Tuning a minibinder against a HicB-like antitoxin

The target is a protein containing a HicB-like antitoxin domain, of the kind found in bacterial toxin-antitoxin systems. Its binding site combines a helical face with neighboring strands and loops.

Target sequence: MLSEPLAKTYPAVFQPEEGGGYFITFPDIQGAYTGINEEDISYGIAMAEEVLGIVLADYIEHEDPLPKPTPINEIKVENDSFTTFIRVNVAKYLKDTELVKKTLTIPKWADTLGKRAGMNFSVLLTEAIADKANDILHSNKSRK

Starting binder, 63 residues: SRIEELKKQMFSLIERLYELRGQIEWHIDRGEYEEAEELEEELERTKQEAFEVLDELMEEERQ

The two are predicted to dock like this:
């Protein structure tokens, strides 16, 4: 089964705050932080997903390459802080998500093979664009 | 400071996005599509505001 286009996973750090709750950051993602005032970890994960989604969408909208995730075991935390993976579908945060129709011609063998494999051609095309366009646009450039 | 104000704005916008998504799903589950569409318009405006605050916050942090 094909993965969701633009589904991304990054480690987050939950840092306890005085007075309760957590400050939540992403070591790899500048600008991605949020917080909760209560010790509701499920709510904190939801807020982390929202901020991660909007910040990664901003990278894509600015045509910046997405940062590479740091392996979670390499993230050093102090005090009572902890790490967890946050996964988000960045597509939910992009602008201009209206569908357009494209009429394309492909070889008969590709059509036959794709249909036998149960592929959704529109999804496949969208995933291929998401995977390849960033590489084409960001050759030799990176956001640090 | 300006950075602290921008962070507060961002926190509020992130909470609002979460609330709006939950409200939209709730209305769709009930078949209340006109109400969901009005909230989706607000969701899009809220996303645009969040992008603008984020851009300013990242610019301020570079200085």
């Amino acid at each position: 089964m094909l993965s969701e286009p633009l589904a991304k996973t990054y480690p987050a750090v939950f840092q306890p705050e005085e007075g309760g709750g957590y400050f939540i950051t992403f070591p790899d993602i500048q600008g991605a932080y949020t917080g909760i005032n209560e010790e509701d970890i499920s709510y904190g994960i939801a807020m982390a997903e929202e901020v991660l989604g909007i910040v990664l969408a901003d990278y894509i909208e600015h045509e910046d390459p997405l940062p590479k995730p740091t392996p979670i075991n390499e993230i050093k935390v102090e005090n009572d802080s902890f790490t967890t993976f946050i996964r988000v579908n960045v597509a939910k945060y992009l602008k201009d998500t209206e569908l357009v129709k494209k009429t394309l011609t492909i070889p008969k063998w590709a059509d036959t093979l794709g249909k036998r494999a149960g592929m959704n051609f529109s999804v496949l095309l969208t995933e291929a664009i998401a995977d390849k366009a960033n590489d084409i646009l960001h050759s030799n450039k990176s956001r640090k | 400071s300006r950075i602290e104000e921008l962070k507060k704005q961002m926190f509020s916008l992130i909470e609002r996005l979460y609330e709006l998504r939950g409200q939209i799903e709730w209305h769709i589950d009930r078949g209340e599509y006109e109400e969901a569409e009005e909230l989706e318009e607000e969701l899009e405006r809220t996303k645009q505001e969040a992008f603008e605050v984020l851009d300013e916050l990242m610019e301020e942090e570079r200085q």

The binder's first helix lies against the target's Tyr33 and a helical stretch including Met47 and Glu50. Its second helix reaches the target's Ile54, Asp58 and residues around Tyr93. All structures here are modeled, so read every effect on binding as a prediction rather than a measurement. Each step changes the baseline, meaning the best design so far.

Applied to the starting binder, R21Q is predicted to be highly detrimental to binding. Arg21, on the first helix, forms a salt bridge with the target's Glu50 and rests against its Tyr93. Glutamine is shorter and uncharged, so losing that bridge is a plausible cause, although the variant cannot be placed reliably on the target.

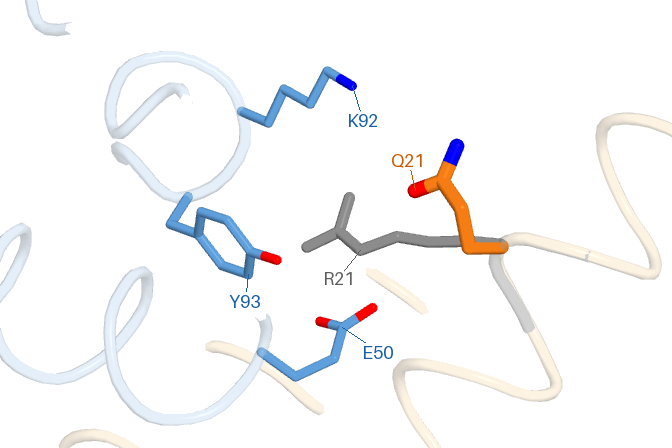
R21Q overlaid on the baseline pose, with the old side chain gray, the new one orange, and target residues Glu50, Lys92 and Tyr93 blue. Here and below, any dashes link polar atoms that lie close in one sampled model; a bond that most other predictions lack is treated as absent in the text.

The K47D variant is modeled as a much weaker binder than the baseline. From the second helix, Lys47 touches the target's Tyr93 and hydrogen bonds to the backbone of its Lys92 and Leu94. Aspartate has neither the reach nor the donor group to do this, which may explain why no dependable pose emerges.

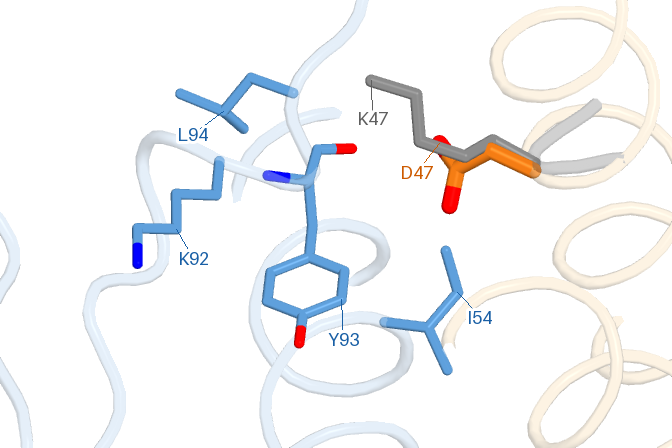
K47D overlaid on the baseline pose, near target Lys92, Tyr93 and Leu94.

With R21E, the binder is a far weaker predicted hit, again with an uncertain pose. The swap puts a negative charge where Arg21 pairs with the target's negative Glu50. Since neutral glutamine also fares badly, the missing arginine probably matters even without repulsion.

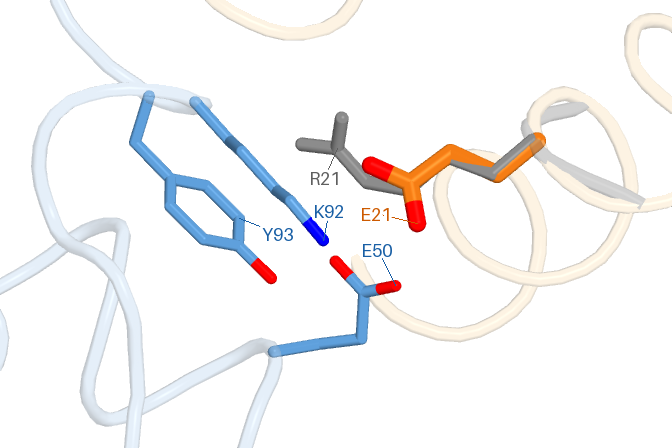
R21E overlaid on the baseline pose, near target Glu50 and Tyr93.

Should the binder carry L54I, its affinity is expected to rise. On the second helix, Leu54 contacts the target's Val55 and Asp58. Isoleucine keeps both and adds the target's own Ile54, while the binder's Met58 now meets the target's Tyr59. Branching closer to the backbone seems to fit this largely nonpolar patch better. This variant becomes the baseline.

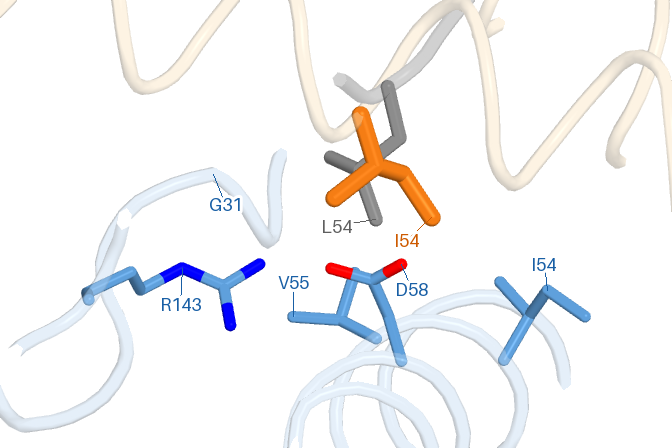
L54I beside target Ile54, Val55 and Asp58.

Engineered into the baseline, Y18R loosens predicted binding sharply. The ring of Tyr18, on the first helix, covers the target's Tyr43, Ala46, Met47 and Glu50. Arginine retains only Ala46. Nearby binder residues pick up contacts, but apparently cannot replace that broad, flat surface.

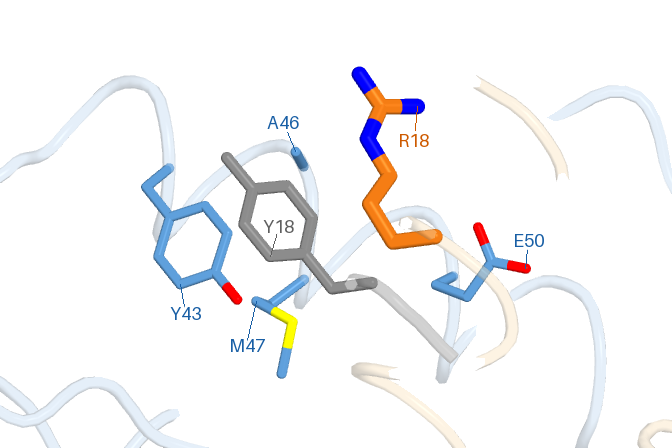
Y18R beside target Tyr43, Ala46, Met47 and Glu50.

The computed effect of Y18W/D55R on affinity is strongly detrimental. Tryptophan touches the same target residues as tyrosine. On the second helix, Asp55 sits near the target's like-charged Asp58 but pairs with its Arg143; arginine instead bridges to Asp58, keeping a hydrogen bond to the target's His62. Elsewhere, the binder's Gln48 loses a hydrogen bond to the target's Lys95. These exchanges do not clearly explain so large a drop, and neither swap can be blamed alone.

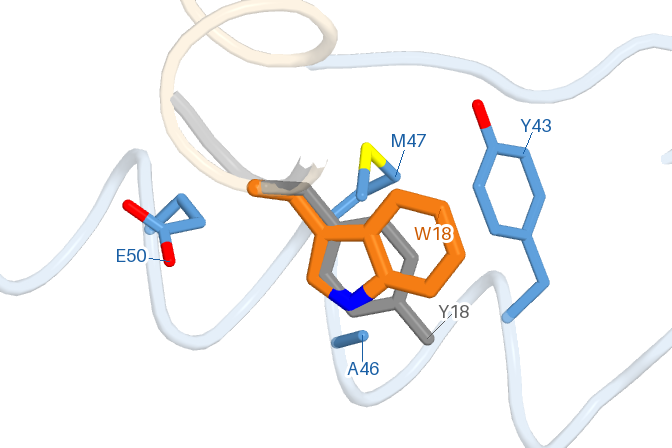
Y18W beside target Tyr43, Ala46, Met47 and Glu50, with the old binder overlaid on the new pose.

In this baseline, K47S is predicted to be detrimental to binding. The binder's Lys47 lies along the target's Ile54 and Tyr93 and hydrogen bonds to the adjoining loop backbone, whereas serine makes no lasting contact. As with aspartate, the side chain seems too short, though the penalty is milder.

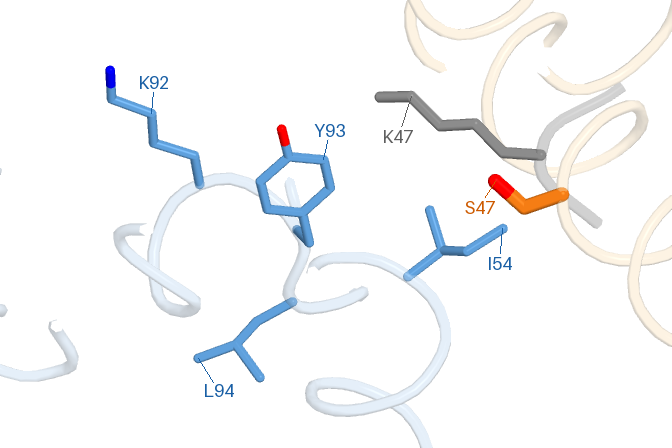
K47S near target Ile54, Lys92, Tyr93 and Leu94.

Built from the baseline, the Y18N variant is the weaker binder in the model. Of the target residues under the binder's Tyr18, asparagine reaches only Met47. A small polar group presumably leaves too much of the patch uncovered.

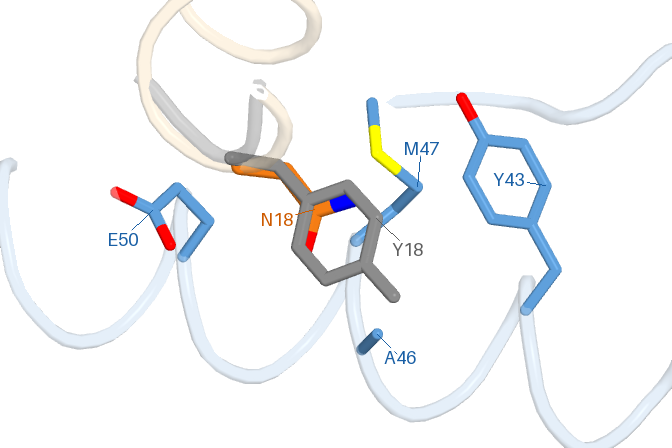
Y18N beside target Tyr43, Ala46, Met47 and Glu50.

The binder with M10Q/L57I is a stronger predicted hit and becomes the baseline. Met10, on the first helix, only grazes the target, while glutamine hydrogen bonds to the backbone of the target's Gly31 and Tyr33. On the second helix, isoleucine at 57 touches that Tyr33 more lightly than leucine does. The new bonds are an appealing explanation, but this step cannot separate the swaps.

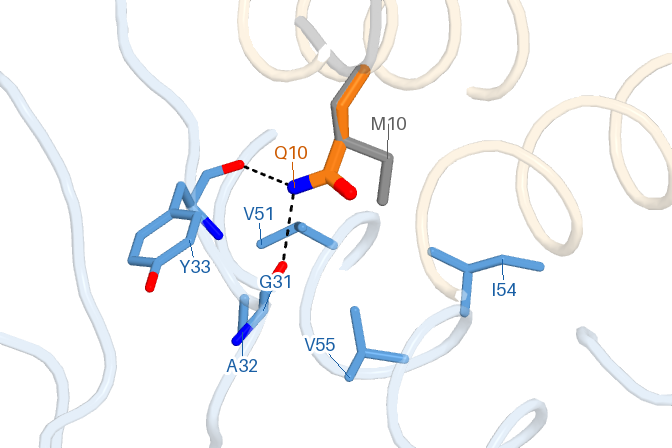
M10Q near target Gly31, Ala32 and Tyr33.

If the binder takes on K7I, its computed affinity rises. Both side chains at this first-helix position rest on the target's Tyr33, and the binder's Phe11 now also reaches the target's Gly35. A compact, uncharged group probably sits more comfortably against the aromatic ring. The swap joins the baseline.

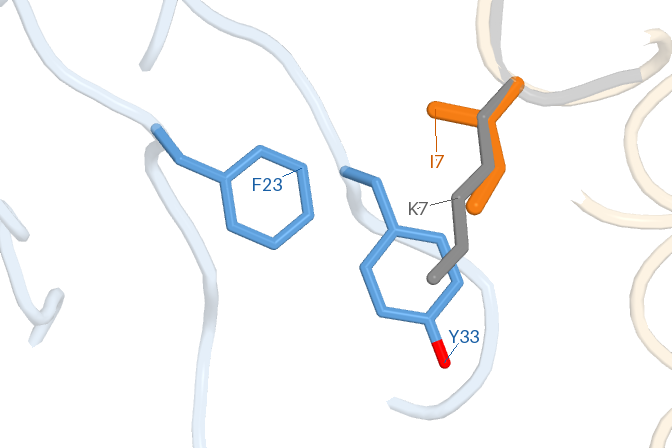
K7I near target Phe23 and Tyr33, with the old binder overlaid on the new pose.

Introduced together, E19F/F51L roughly preserves predicted binding. Glu19, on the first helix, has no stable partner, while phenylalanine reaches the target's Tyr43. Leucine at 51, on the second helix, keeps the target's Ile54 and Asp58 but trades Ala57 and Lys95 for Val55. The binder shifts and its Gln10 loses its backbone hydrogen bonds. Gains and losses may cancel, and the baseline stands.

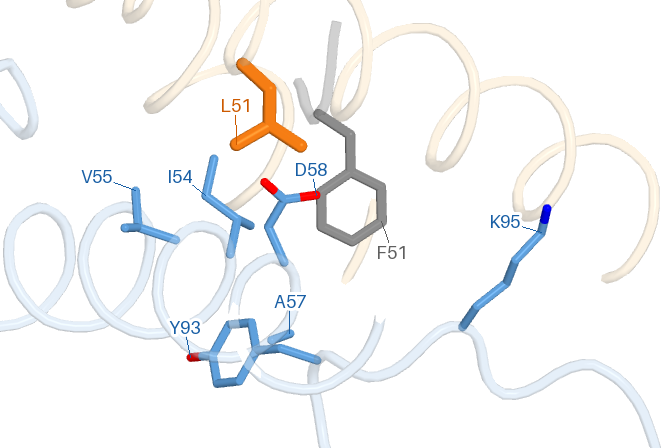
F51L near target Ile54, Val55, Ala57, Asp58 and Lys95.

For K47R/F51L, little effect on affinity is expected. Arginine at 47 still touches the target's Ile54 and exchanges the loop hydrogen bond for a salt bridge with the target's Glu61, though it approaches the target's like-charged Lys95. Leu51 sits as in the previous step, and the binder again shifts, breaking its Gln10 bonds. A long, positive side chain at 47 seems workable in this pairing, but neither swap is kept.

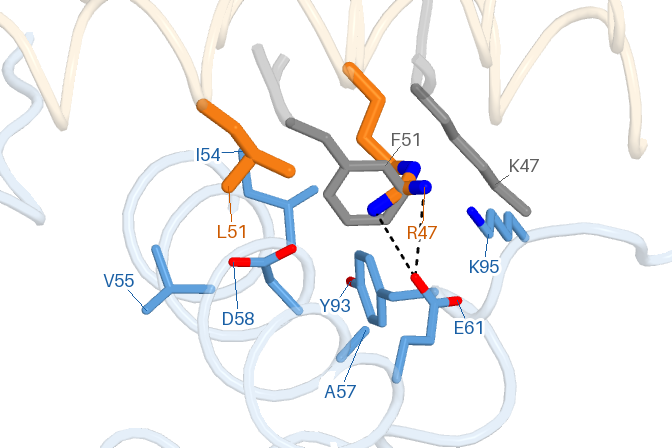
K47R/F51L near target Ile54, Asp58, Glu61, Tyr93 and Lys95.

Applied to the baseline, F11A is predicted to be about neutral. Phe11, on the first helix, spreads over the target's Phe23, Tyr33, Thr34 and Gly35, while alanine just brushes the last two. The binder's Glu15 gains the target's Met47, but the contacts do not really explain why losing a whole ring costs so little. Phe11 stays.

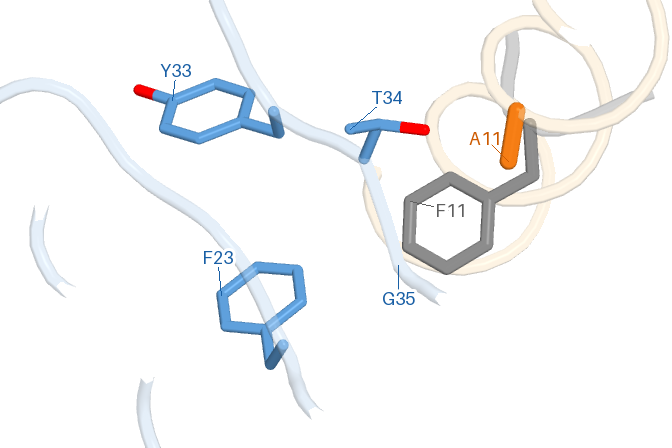
F11A beside target Phe23, Tyr33, Thr34 and Gly35.

The I54T variant is computed to bind more weakly than the baseline. Threonine keeps the target's Val55 and Asp58 but loses the target's Ile54, the contact that leucine also lacks. Because threonine branches as isoleucine does, branching alone seems insufficient; nonpolar bulk probably matters too.

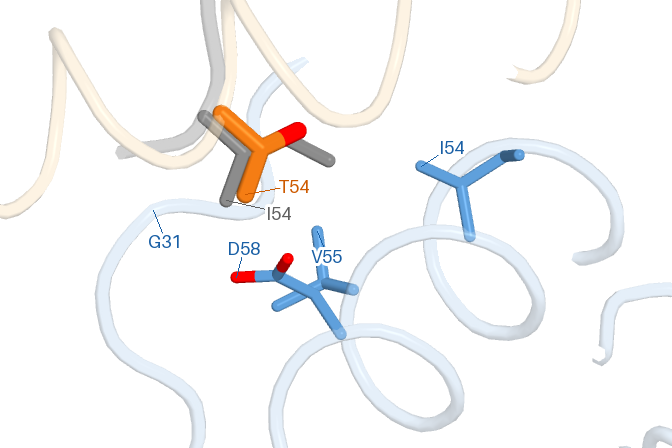
I54T beside target Ile54, Val55 and Asp58.

With L17A, the binder is a weaker hit in the model. Leu17, on the first helix, leans on the target's Ile54, whereas alanine touches the target's Glu50 instead. The pose moves, and the binder's Ile7 and Phe11 leave the target's Tyr33. Leucine may therefore act as a prop that holds its helix in position.

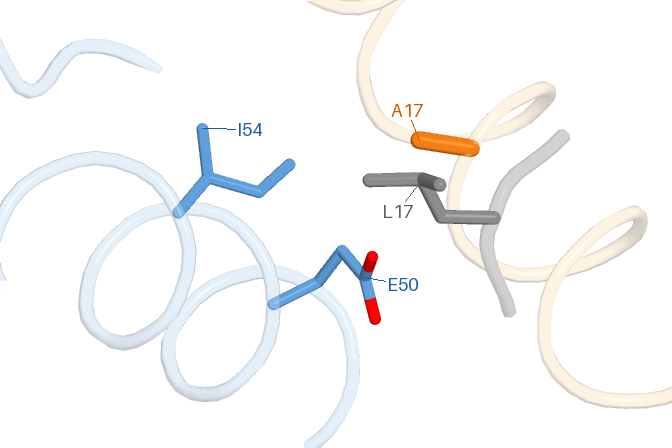
L17A near target Glu50 and Ile54.

Should the binder carry Q10L, its affinity is predicted to fall. Leucine's side chain cannot hydrogen bond to the backbone of the target's Gly31 and Tyr33, and makes only glancing contact, much as methionine does. This supports a real contribution from the binder's Gln10 in this pose.

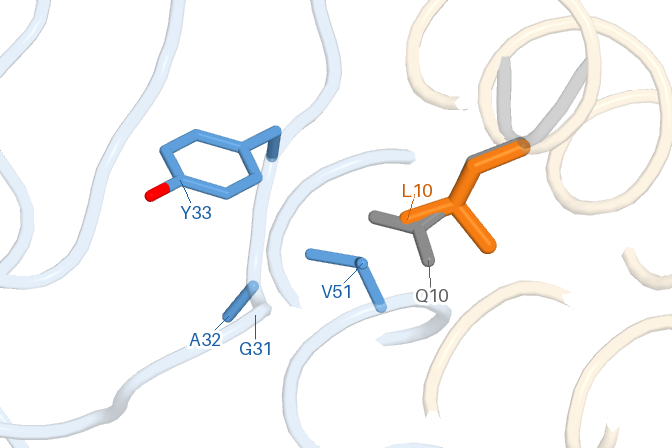
Q10L near target Gly31, Tyr33 and Val51.

The best design overall carries K7I/M10Q/L54I/L57I. It is predicted to bind far better than the starting binder, and its interface is modeled with confidence.

Final sequence: SRIEELIKQQFSLIERLYELRGQIEWHIDRGEYEEAEELEEELERTKQEAFEVIDEIMEEERQ

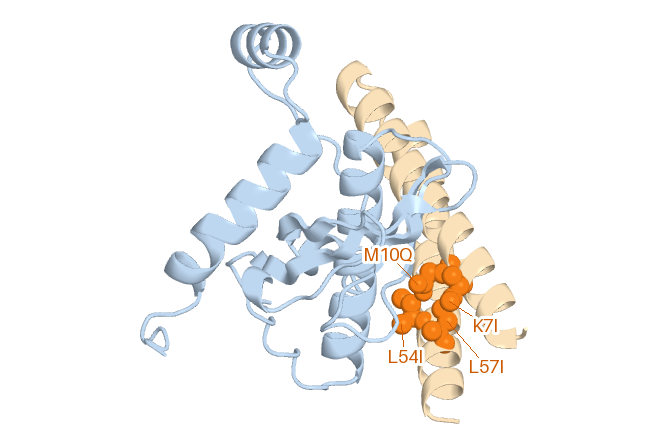
The final complex, with the target pale blue, the binder pale orange and the changed side chains as orange spheres.

Against this target, the predictions favor a binder anchored by Arg21, paired with the target's Glu50; Tyr18, covering the patch around the target's Met47; and a long, positive side chain at 47, where lysine reaches the loop around the target's Tyr93. They also favor nonpolar binder residues, Leu17 and Ile54, against the target's Ile54. Near the target's Tyr33, they prefer isoleucine at binder position 7 and glutamine at 10 to bond with the backbone. Binder position 11 appears tolerant, as does 51, though it changes only alongside other swaps.

The predictions argue against neutralizing or reversing the charge at binder position 21, putting short or acidic residues at 47, replacing the ring at 18 with a nonaromatic polar group, shrinking 17 or 54, or placing leucine at 10. The Y18W/D55R pair is also best avoided, despite its plausible contacts.